# Fitting a nanobody to a helix-turn-helix regulator

The surface covered by this nanobody is a patch of leucines and other nonpolar side chains, centred on short strands and bordered by aspartates in the neighbouring loops and helix. It belongs to a helix-turn-helix transcriptional regulator from Microbacteriaceae. Every structure and binding outcome here comes from computer prediction, not from measurement.

Target, possibly one domain of the protein: MMNQTSTKGHMMDDLLTIDEVCATFGFNRQRLAKMRWLGGDATPPFLKLSRTDIRYARADVLAWLDSRRMTSTVAAA

Starting nanobody (VHH, 113 residues): QVQLQESGGGLVQAGGSLRLSCAASGNTFSINTMGWYRQAPGKEREFVAAIIRSGSTYYADSVKGRFTISRDNAKNTVYLQMNSLKPEDTAVYYCASNGERYWGQGTQVTVSS

Predicted structure:
């Protein structure tokens, strides 16, 4: 992913903030929060690094999105 | 359907070491973000360490330099090497898979002074 903010030097290149997930994958921030609240298969996997620091691994979000396509192919009808 | 089983907890003196293991199993077992969390009595569960698919690792400040998370993808097992243990590390340690989606039952680590 190309980072449009100059946040170089961090060891968390593969972990995305909520805003980065929204920008990269087109999620609405409030909807993403609702998905986390619902839990389970309703949300991409996330890490709660602290009370105020929620991150998503890019590969986990991609895998979760792929699993939605596999389970919801009938919706394209 | 991921099942997680921790092992390796126990009683150890301050300054000692322990290695926790977390074996993951399930029908569709992919290499996902794995993590260790801990909860001491009367405290909220807190993040300890994570390893993501690329192999990158992340640590809470309180354990950085003392704990090492690693992964054996062929065995679907994640390890937490805990060195220079302190009484403050006493907690139930939980393994988690797919972020915080799947949890093990926890293993007790007790560090005596």
């Amino acid at each position: 992913m190309m980072n449009q903010t100059s946040t170089k030097g961090h060891m968390m290149d593969d972990l995305l903030t909520i805003d980065e997930v929204c920008a990269t994958f087109g999620f609405n921030r409030q909807r993403l929060a609702k998905m986390r609240w619902l839990g389970g298969d309703a949300t991409p996997p996330f890490l709660k690094l602290s009370r105020t620091d929620i991150r998503y691994a890019r590969a986990d979000v991609l895998a979760w999105l792929d699993s939605r396509r596999m389970t919801s192919t009938v919706a394209a009808a | 359907q991921v099942q997680l089983q921790e092992s390796g907890g126990g009683l150890v003196q301050a300054g000692g070491s322990l290695r926790l293991s977390c074996a993951a199993s399930g029908n569709t077992f992919s290499i996902n973000t794995m993590g260790w969390y801990r909860q001491a009595p009367g405290k909220e569960r807190e993040f300890v360490a994570a390893i993501i698919r690329s192999g990158s690792t992340y640590y809470a400040d309180s354990v950085k330099g003392r704990f090492t998370i690693s992964r054996d993808n062929a065995k679907n097992t994640v390890y937490l090497q805990m060195n220079s243990l302190k009484p403050e590390d006493t907690a139930v340690y939980y393994c988690a898979s797919n972020g915080e989606r799947y949890w093990g039952q926890g293993t007790q680590v007790t560090v005596s002074s």

Numbering runs sequentially along each chain, not by an antibody scheme. In the binder's CDR1 loop, Thr33 rests on target Leu47 and hydrogen-bonds to Asp60. In CDR2, Ala50, Ile52, Arg53 and Tyr58 cover target Met12, Asp14, Leu15, Leu47, Ala57 and Ala59, while framework Phe47 meets target Leu49. In CDR3, Glu100 bonds to the target's backbone and Arg101 pairs with target Asp41.

Each candidate carries substitutions in the binder and is compared with its parent, the best design up to that point.

## Tyr58Phe and Arg101His

After Tyr58Phe and Arg101His, how well does this binder bind?

Result: Less well than before, by prediction. In the parent, Tyr58 lies against target Met12 and Leu15, while Arg101 rests on target Gly40 and forms a salt bridge with Asp41. The candidate cannot be placed reliably. A short, mostly neutral histidine could forfeit the bridge, but the missing tyrosine hydroxyl may also matter.

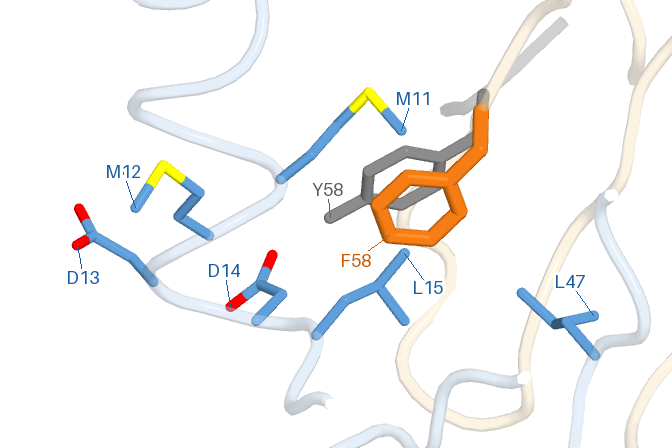
Tyr58Phe near target Met12 and Leu15, with the old side chain gray, the new one orange and target residues blue. Throughout, dashed lines are the polar contacts of just the one model drawn; the text counts only contacts that most of the models share.

## Ser56Tyr, Tyr58Trp and Glu100Met

How would Ser56Tyr, Tyr58Trp and Glu100Met change engagement with the target?

Result: They strengthen predicted engagement, and this candidate becomes the parent. In CDR2, Ser56 has no steady partner, whereas Tyr56 reaches target Asp13. Trp58 keeps target Leu15 but gives up Met12.

Met100 retains the backbone hydrogen bond with target Phe46 and trades glutamate's bond to the Lys48 backbone for packing along Phe46, Leu47 and Lys48. A flexible nonpolar chain plausibly suits that stretch, though no substitution can be credited alone. Elsewhere, binder Asn32 gains target Asp60, and binder Ile52 leaves target Ala57.

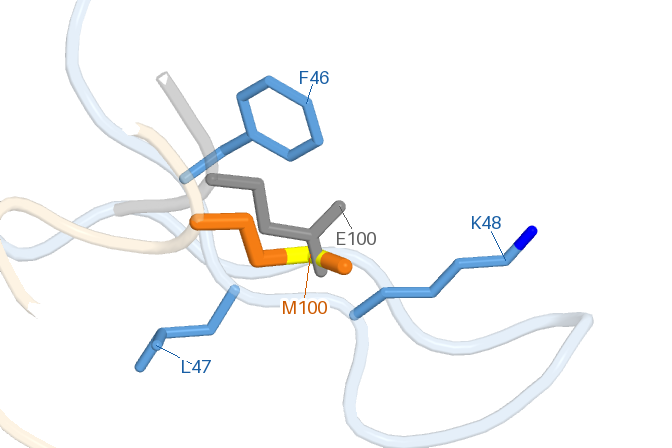
Glu100Met beside target Phe46, Leu47 and Lys48.

## Asn98Gly and Arg101Gln

Would Asn98Gly and Arg101Gln disrupt binding?

Result: Yes, predicted binding is severely disrupted. In the parent's CDR3, Asn98 only grazes target Pro45, while Arg101 pairs with target Asp41. No dependable arrangement emerges for the candidate. Glutamine lacks the charge for a salt bridge, and glycine may loosen the loop.

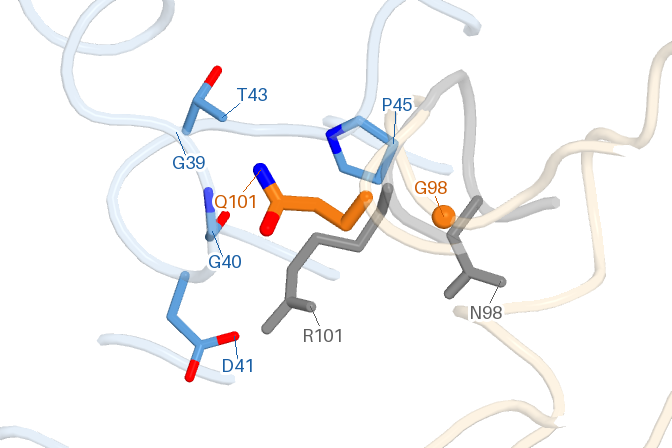
Arg101Gln and Asn98Gly laid onto the parent's pose, near target Gly40, Asp41 and Pro45.

## Thr33Ser and Tyr56Phe

Weaker or stronger: the binder with Thr33Ser and Tyr56Phe?

Result: Much weaker, as modelled. The parent's Thr33 now only brushes target Leu47, Ala57 and Asp60, and its Tyr56 leans on target Asp13. Removing just a methyl and a hydroxyl leaves the binder's placement uncertain, and the contacts do not reveal which loss matters.

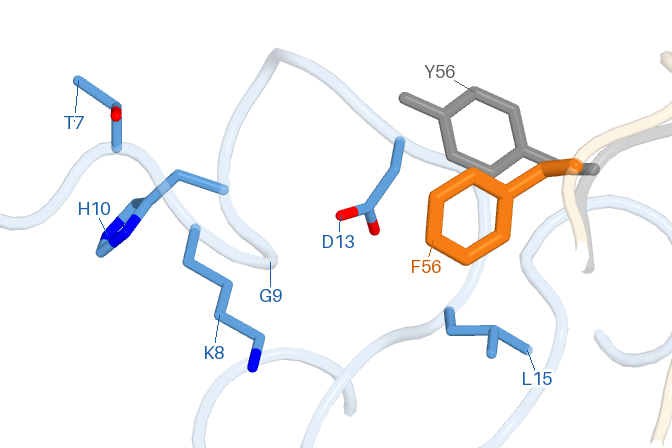
Tyr56Phe with target His10, Asp13 and Leu15.

## Ile52Arg

Does Ile52Arg hurt or help binding?

Result: It hurts predicted binding greatly. Binder Ile52 sits against target Asp13, so a positive charge might seem attractive, yet arginine yields no convincing complex. This CDR2 position may lack room for a long, charged side chain.

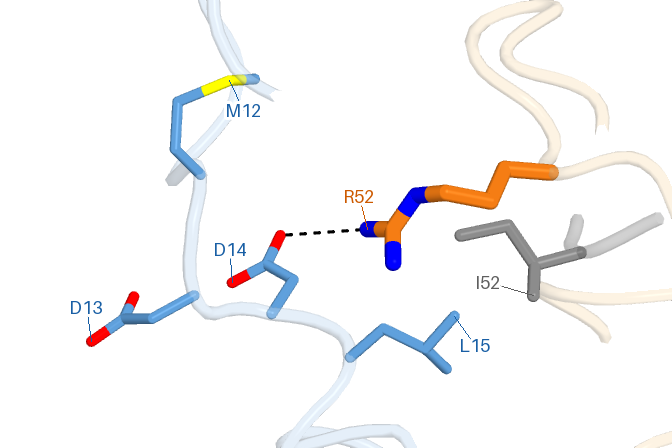
Ile52Arg beside target Met12, Asp13, Asp14 and Leu15.

## Asn32Phe, Tyr56Ile and Arg101Asn

Is the candidate with Asn32Phe, Tyr56Ile and Arg101Asn worth synthesizing for tighter binding?

Result: No, it is expected to bind worse. In CDR1, Phe32 touches target Pro45 and Asp60 but loses asparagine's hydrogen bond to Asp60. Ile56 merely skims target Met12 instead of resting on Asp13, and Asn101 meets target Phe46 with no salt bridge.

The binder shifts, bringing its Phe29 onto target Pro45, Ala63 and Trp64, while its Met100 loses the backbone bond and its packing on target Phe46 and Leu47. The new nonpolar contacts apparently do not repay these losses.

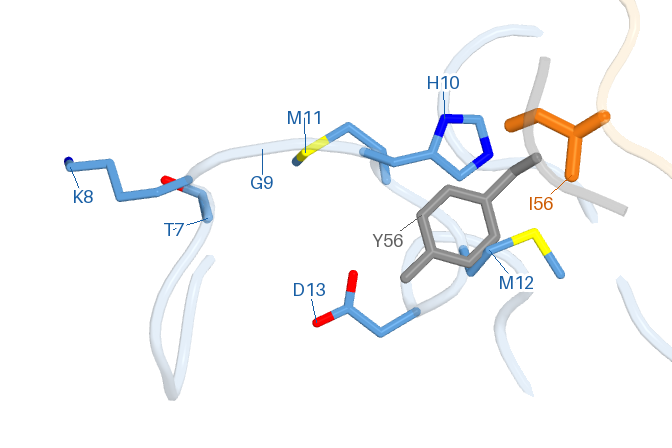
Tyr56Ile near target His10, Met11, Met12 and Asp13.

## Asn32Thr and Ile52Val

With Asn32Thr and Ile52Val, how well does the nanobody bind?

Result: Far less well, the prediction suggests. The parent's Asn32 hydrogen-bonds to target Asp60, and its Ile52 contacts target Asp13. The candidate has no trustworthy placement. Both replacements have less reach and may fall short of those partners.

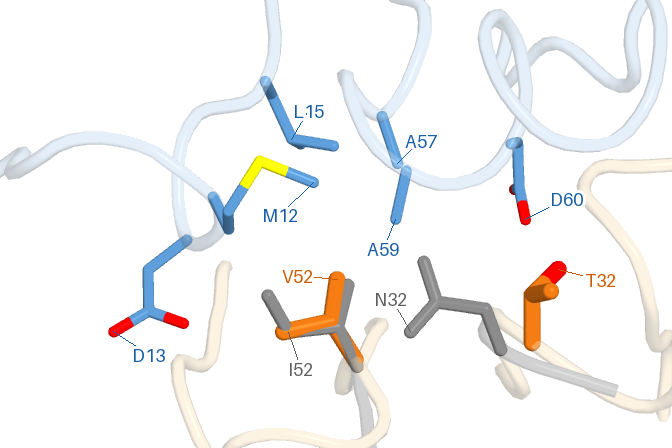
Asn32Thr and Ile52Val overlaid on the parent's pose, with target Asp13, Leu15 and Asp60.

## Asn98Tyr and Gly99Trp

What would Asn98Tyr and Gly99Trp do to engagement with the target?

Result: They sharply weaken computed engagement. Both original CDR3 residues lightly touch target Pro45, and Gly99 also skirts target Phe46 and Leu47. The candidate finds no clear position, perhaps because the large rings crowd the target or reshape the loop.

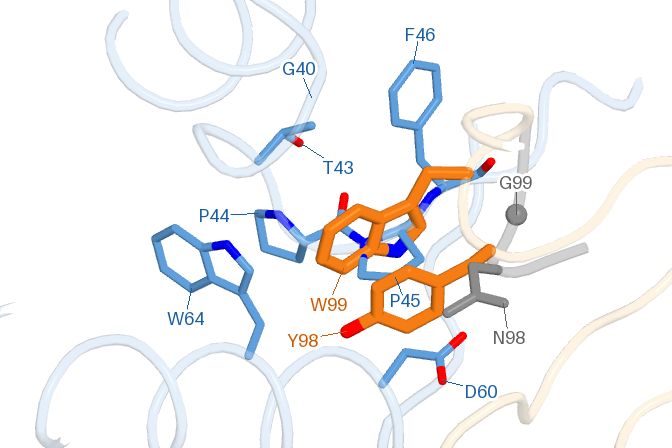
Gly99Trp and Asn98Tyr set onto the parent's pose, near target Pro45, Phe46 and Trp64.

## Tyr56Ser and Met100Glu

Would Tyr56Ser and Met100Glu disrupt binding?

Result: Yes, modelled binding falls steeply. Both positions revert to their starting residues. Ser56 leaves target Asp13 and only grazes Thr5. Glu100 keeps the backbone bond to target Phe46 and the packing on Leu47 and Lys48, and regains its bond to the Lys48 backbone, but no longer packs against Phe46. Binder Asn32 loses its packing on target Asp60, while binder Phe29 gains target Ala63.

Since Trp58 remains, the parent's advantage appears to need Tyr56, Met100 or both.

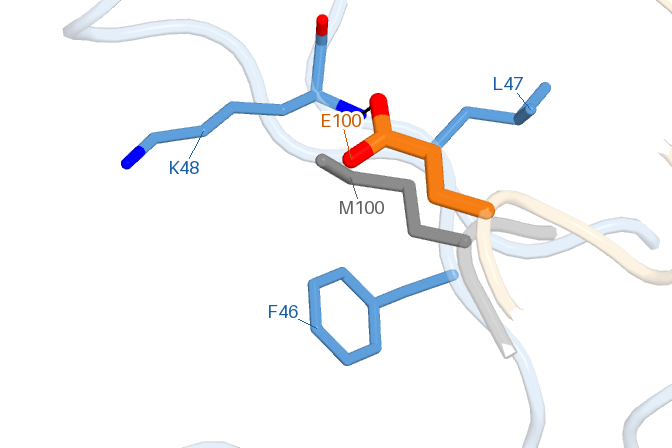
Met100Glu alongside target Phe46, Leu47 and Lys48.

## Gly99Trp

Weaker or stronger: the binder with Gly99Trp alone?

Result: Far weaker in the prediction. Glycine's light contacts with target Pro45, Phe46 and Leu47 give way to an unresolved complex, even with binder Asn98 intact. Bulk here may keep the neighbouring Met100 from reaching the target's backbone.

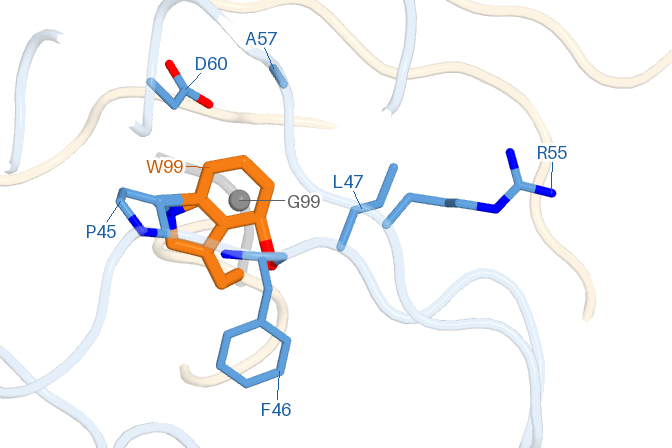
Gly99Trp with target Pro45, Phe46, Leu47 and Asp60.

## Met100Arg and Arg101Lys

Do Met100Arg and Arg101Lys hurt or help?

Result: They are predicted to hurt badly. In the parent, these positions hold target Phe46 through Lys48 and Asp41, but the candidate's contacts cannot be assigned. Arginine puts charge where methionine offers nonpolar packing, and lysine, though still positive, differs from arginine in reach and shape. Either could be responsible.

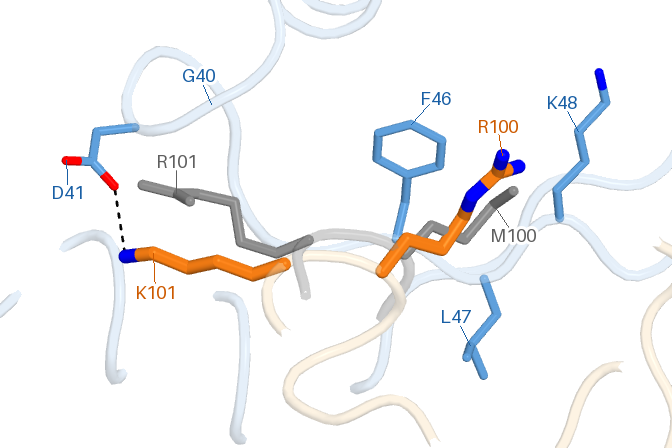
Met100Arg and Arg101Lys near target Asp41, Phe46, Leu47 and Lys48.

## Thr33Ile

If tighter binding is the goal, is Thr33Ile worth making?

Result: No, it is expected to bind much worse. Threonine sits lightly against target Leu47, Ala57 and Asp60, whereas isoleucine gives no reliable fit. Replacing a hydroxyl with a larger nonpolar group may be costly so near an aspartate.

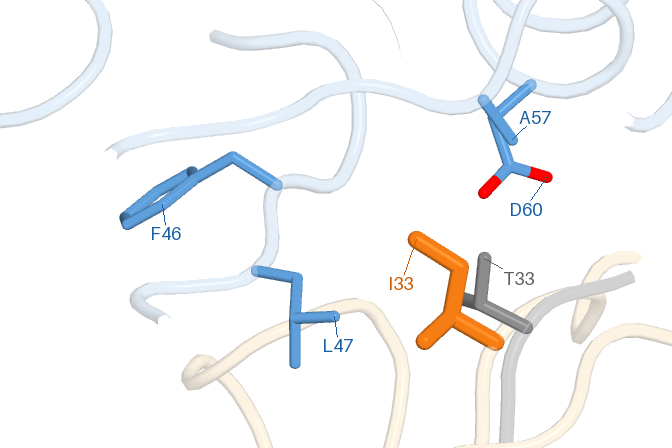
Thr33Ile among target Phe46, Leu47, Ala57 and Asp60.

## Gly99Val

After Gly99Val, how well does this binder bind?

Result: Much less well, as computed. Valine is far smaller than tryptophan, yet it too leaves no credible complex. Passing target Pro45, Phe46 and Leu47 may require glycine's minimal size or its unusual backbone freedom.

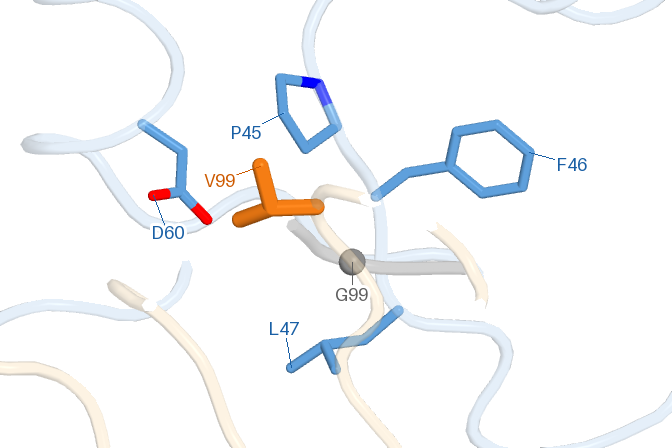
Gly99Val beside target Pro45, Phe46 and Leu47.

## Thr33Asn, Ile52Leu and Met100Glu

How would Thr33Asn, Ile52Leu and Met100Glu alter engagement?

Result: They greatly weaken predicted engagement. All three CDRs change, at positions facing target Asp60, Asp13 and Phe46 respectively, and the new contacts are uncertain. Earlier losses involving binder positions 33 and 100 make those plausible causes, but the substitutions cannot be judged separately.

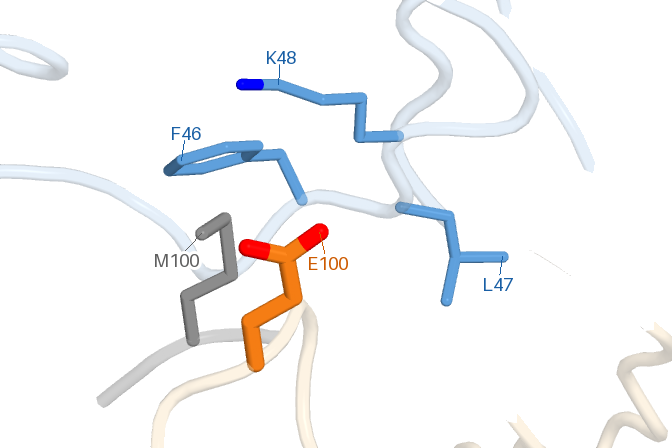
Met100Glu with target Phe46, Leu47 and Lys48.

## Asn32Lys, Tyr56Ser and Gly99Val

Would Asn32Lys, Tyr56Ser and Gly99Val disturb binding?

Result: Yes, the modelled loss is large. The parent's hydrogen bond to target Asp60 and packing on Asp13 are both at stake, and the candidate does not settle into a clear position. Gly99Val is already damaging alone, so this says little about the other two.

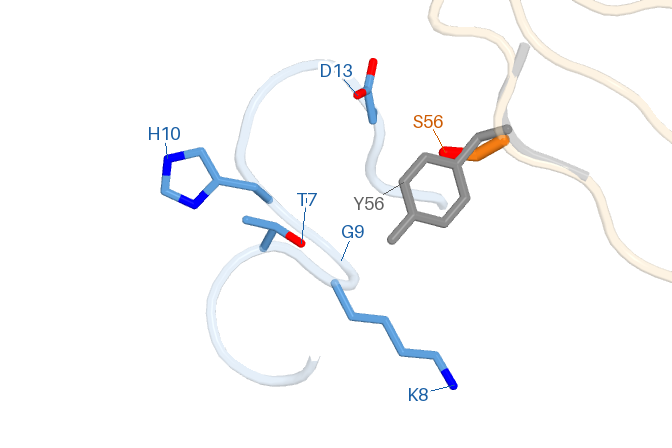
Tyr56Ser superimposed on the parent's pose, near target Gly9, His10 and Asp13.

## Thr33Tyr

Is the binder weaker or stronger with Thr33Tyr?

Result: Far weaker, according to the prediction. No dependable complex forms, and the ring probably exceeds the space threonine occupies by target Leu47, Ala57 and Asp60. Light contact need not mean spare room.

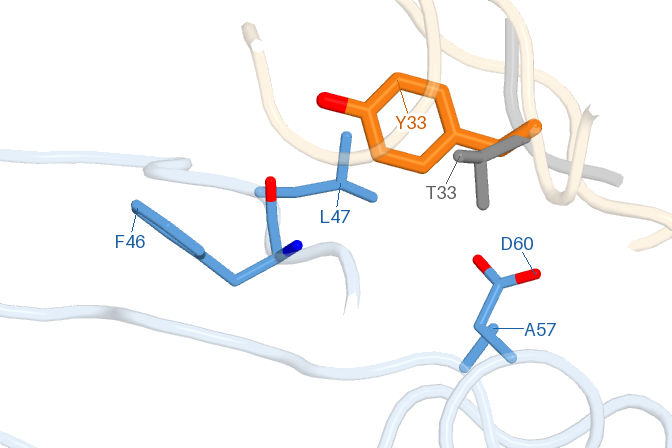
Thr33Tyr laid onto the parent's pose, with target Leu47, Ala57 and Asp60.

## Asn98Arg

Does Asn98Arg hurt or help binding?

Result: It hurts computed binding severely. Asparagine makes only glancing contact with target Pro45, and the arginine candidate cannot be positioned with confidence. So slight a contact does not explain the loss, though asparagine may help shape CDR3.

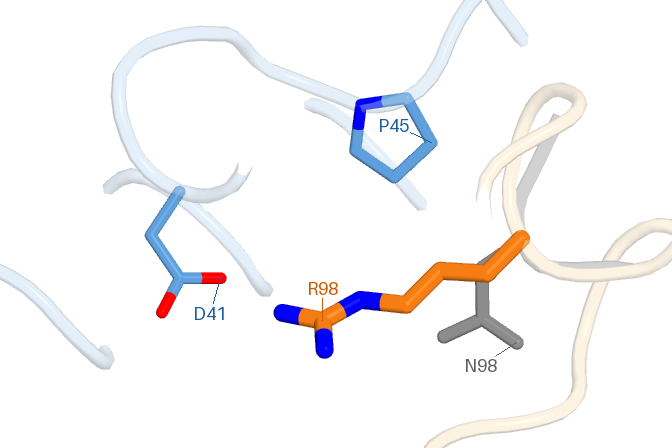
Asn98Arg near target Asp41 and Pro45.

## Ile52Leu

Is Ile52Leu alone worth synthesizing for tighter binding?

Result: Yes, it is predicted to bind better, and it becomes the parent. Where isoleucine contacts target Asp13, leucine reaches Asp13, Asp14, Leu15 and Ala57. Binder Tyr56 also gains target Leu15, and binder Trp58 gains target Leu49.

Moving the side chain's branch one carbon outward seems to seat CDR2 more snugly. The earlier loss alongside Thr33Asn and Met100Glu therefore probably arises from one or both of those companions.

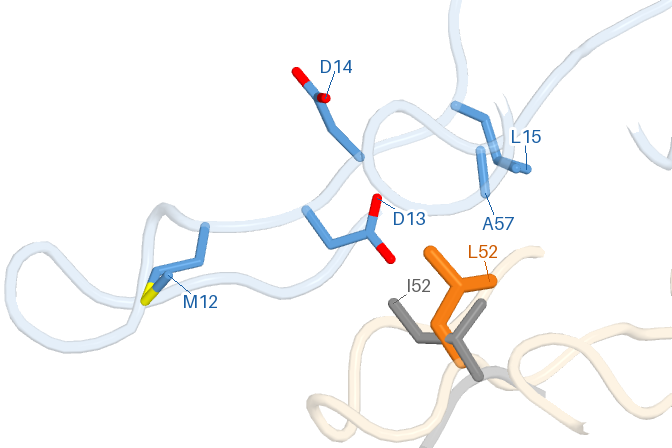
Ile52Leu among target Asp13, Asp14, Leu15 and Ala57.

## Ser54Val and Tyr56Lys

After Ser54Val and Tyr56Lys, how well does this binder bind?

Result: Better than before, by prediction, and both substitutions are kept. In CDR2, Ser54 only brushes target Asp13, whereas Val54 rests against His10 and Asp13. Lys56 exchanges tyrosine's packing on target Asp14 and Leu15 for a hydrogen bond to the Asp13 backbone.

The binder shifts: its Thr33 settles on target Leu47, its Trp58 gains target Asp14, and its Leu52 leaves target Ala57. Added packing and a positive charge near this acidic loop may both contribute.

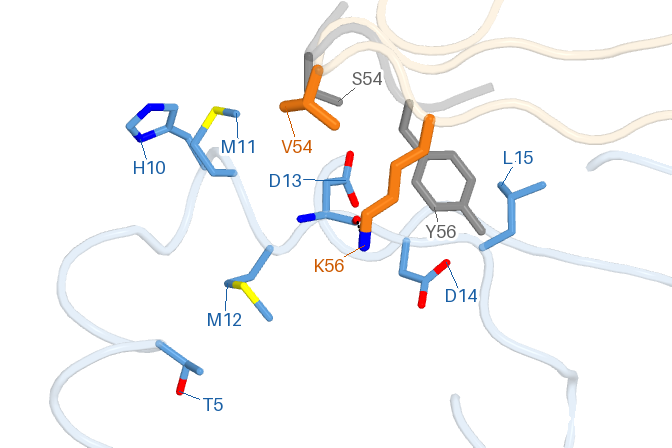
Tyr56Lys and Ser54Val with target His10, Asp13, Asp14 and Leu15.

## The resulting design

The best design combines Ile52Leu, Ser54Val, Ser56Lys, Tyr58Trp and Glu100Met. It is predicted to bind far better than the start, with a confidently modelled interface that also includes a salt bridge from framework Glu44 to target Arg51.

Final sequence: QVQLQESGGGLVQAGGSLRLSCAASGNTFSINTMGWYRQAPGKEREFVAAILRVGKTWYADSVKGRFTISRDNAKNTVYLQMNSLKPEDTAVYYCASNGMRYWGQGTQVTVSS

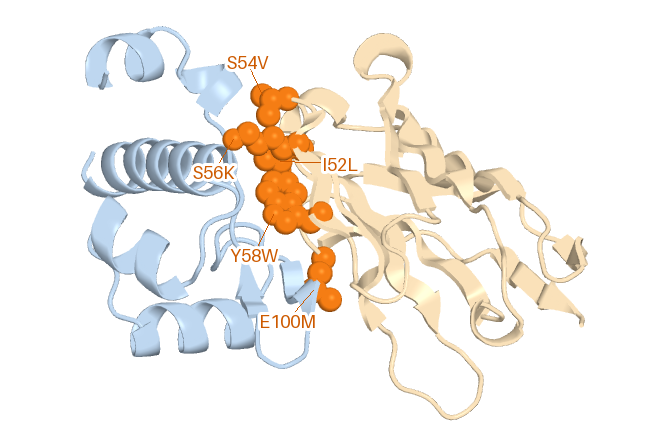
The whole final complex, with the target pale blue, the binder pale orange and side chains that differ from the start as orange spheres.

## What this target wants from a binder

In CDR3, the predictions favor Met100, which bonds to the backbone of target Phe46 and packs along Phe46 through Lys48, and Arg101, which pairs with target Asp41. Every candidate replacing either fares worse, though always with other substitutions present.

In CDR2, they favor nonpolar side chains of suitable shape: Leu52 against target Asp13 through Leu15, Val54 against target His10 and Asp13, and Trp58 spanning target Asp14, Leu15 and Leu49. Lys56 supplies a hydrogen bond beside them. Only the benefit of Leu52 is shown in isolation. Binder Asn32 adds hydrogen bonds to target Asp13 and Asp60, and framework Phe47 covers target Leu49.

The predictions also favor keeping binder Thr33, Asn98 and Gly99, however modest their contacts look. They argue against larger side chains at those positions, and against arginine at 52 or 98, even with target aspartates nearby.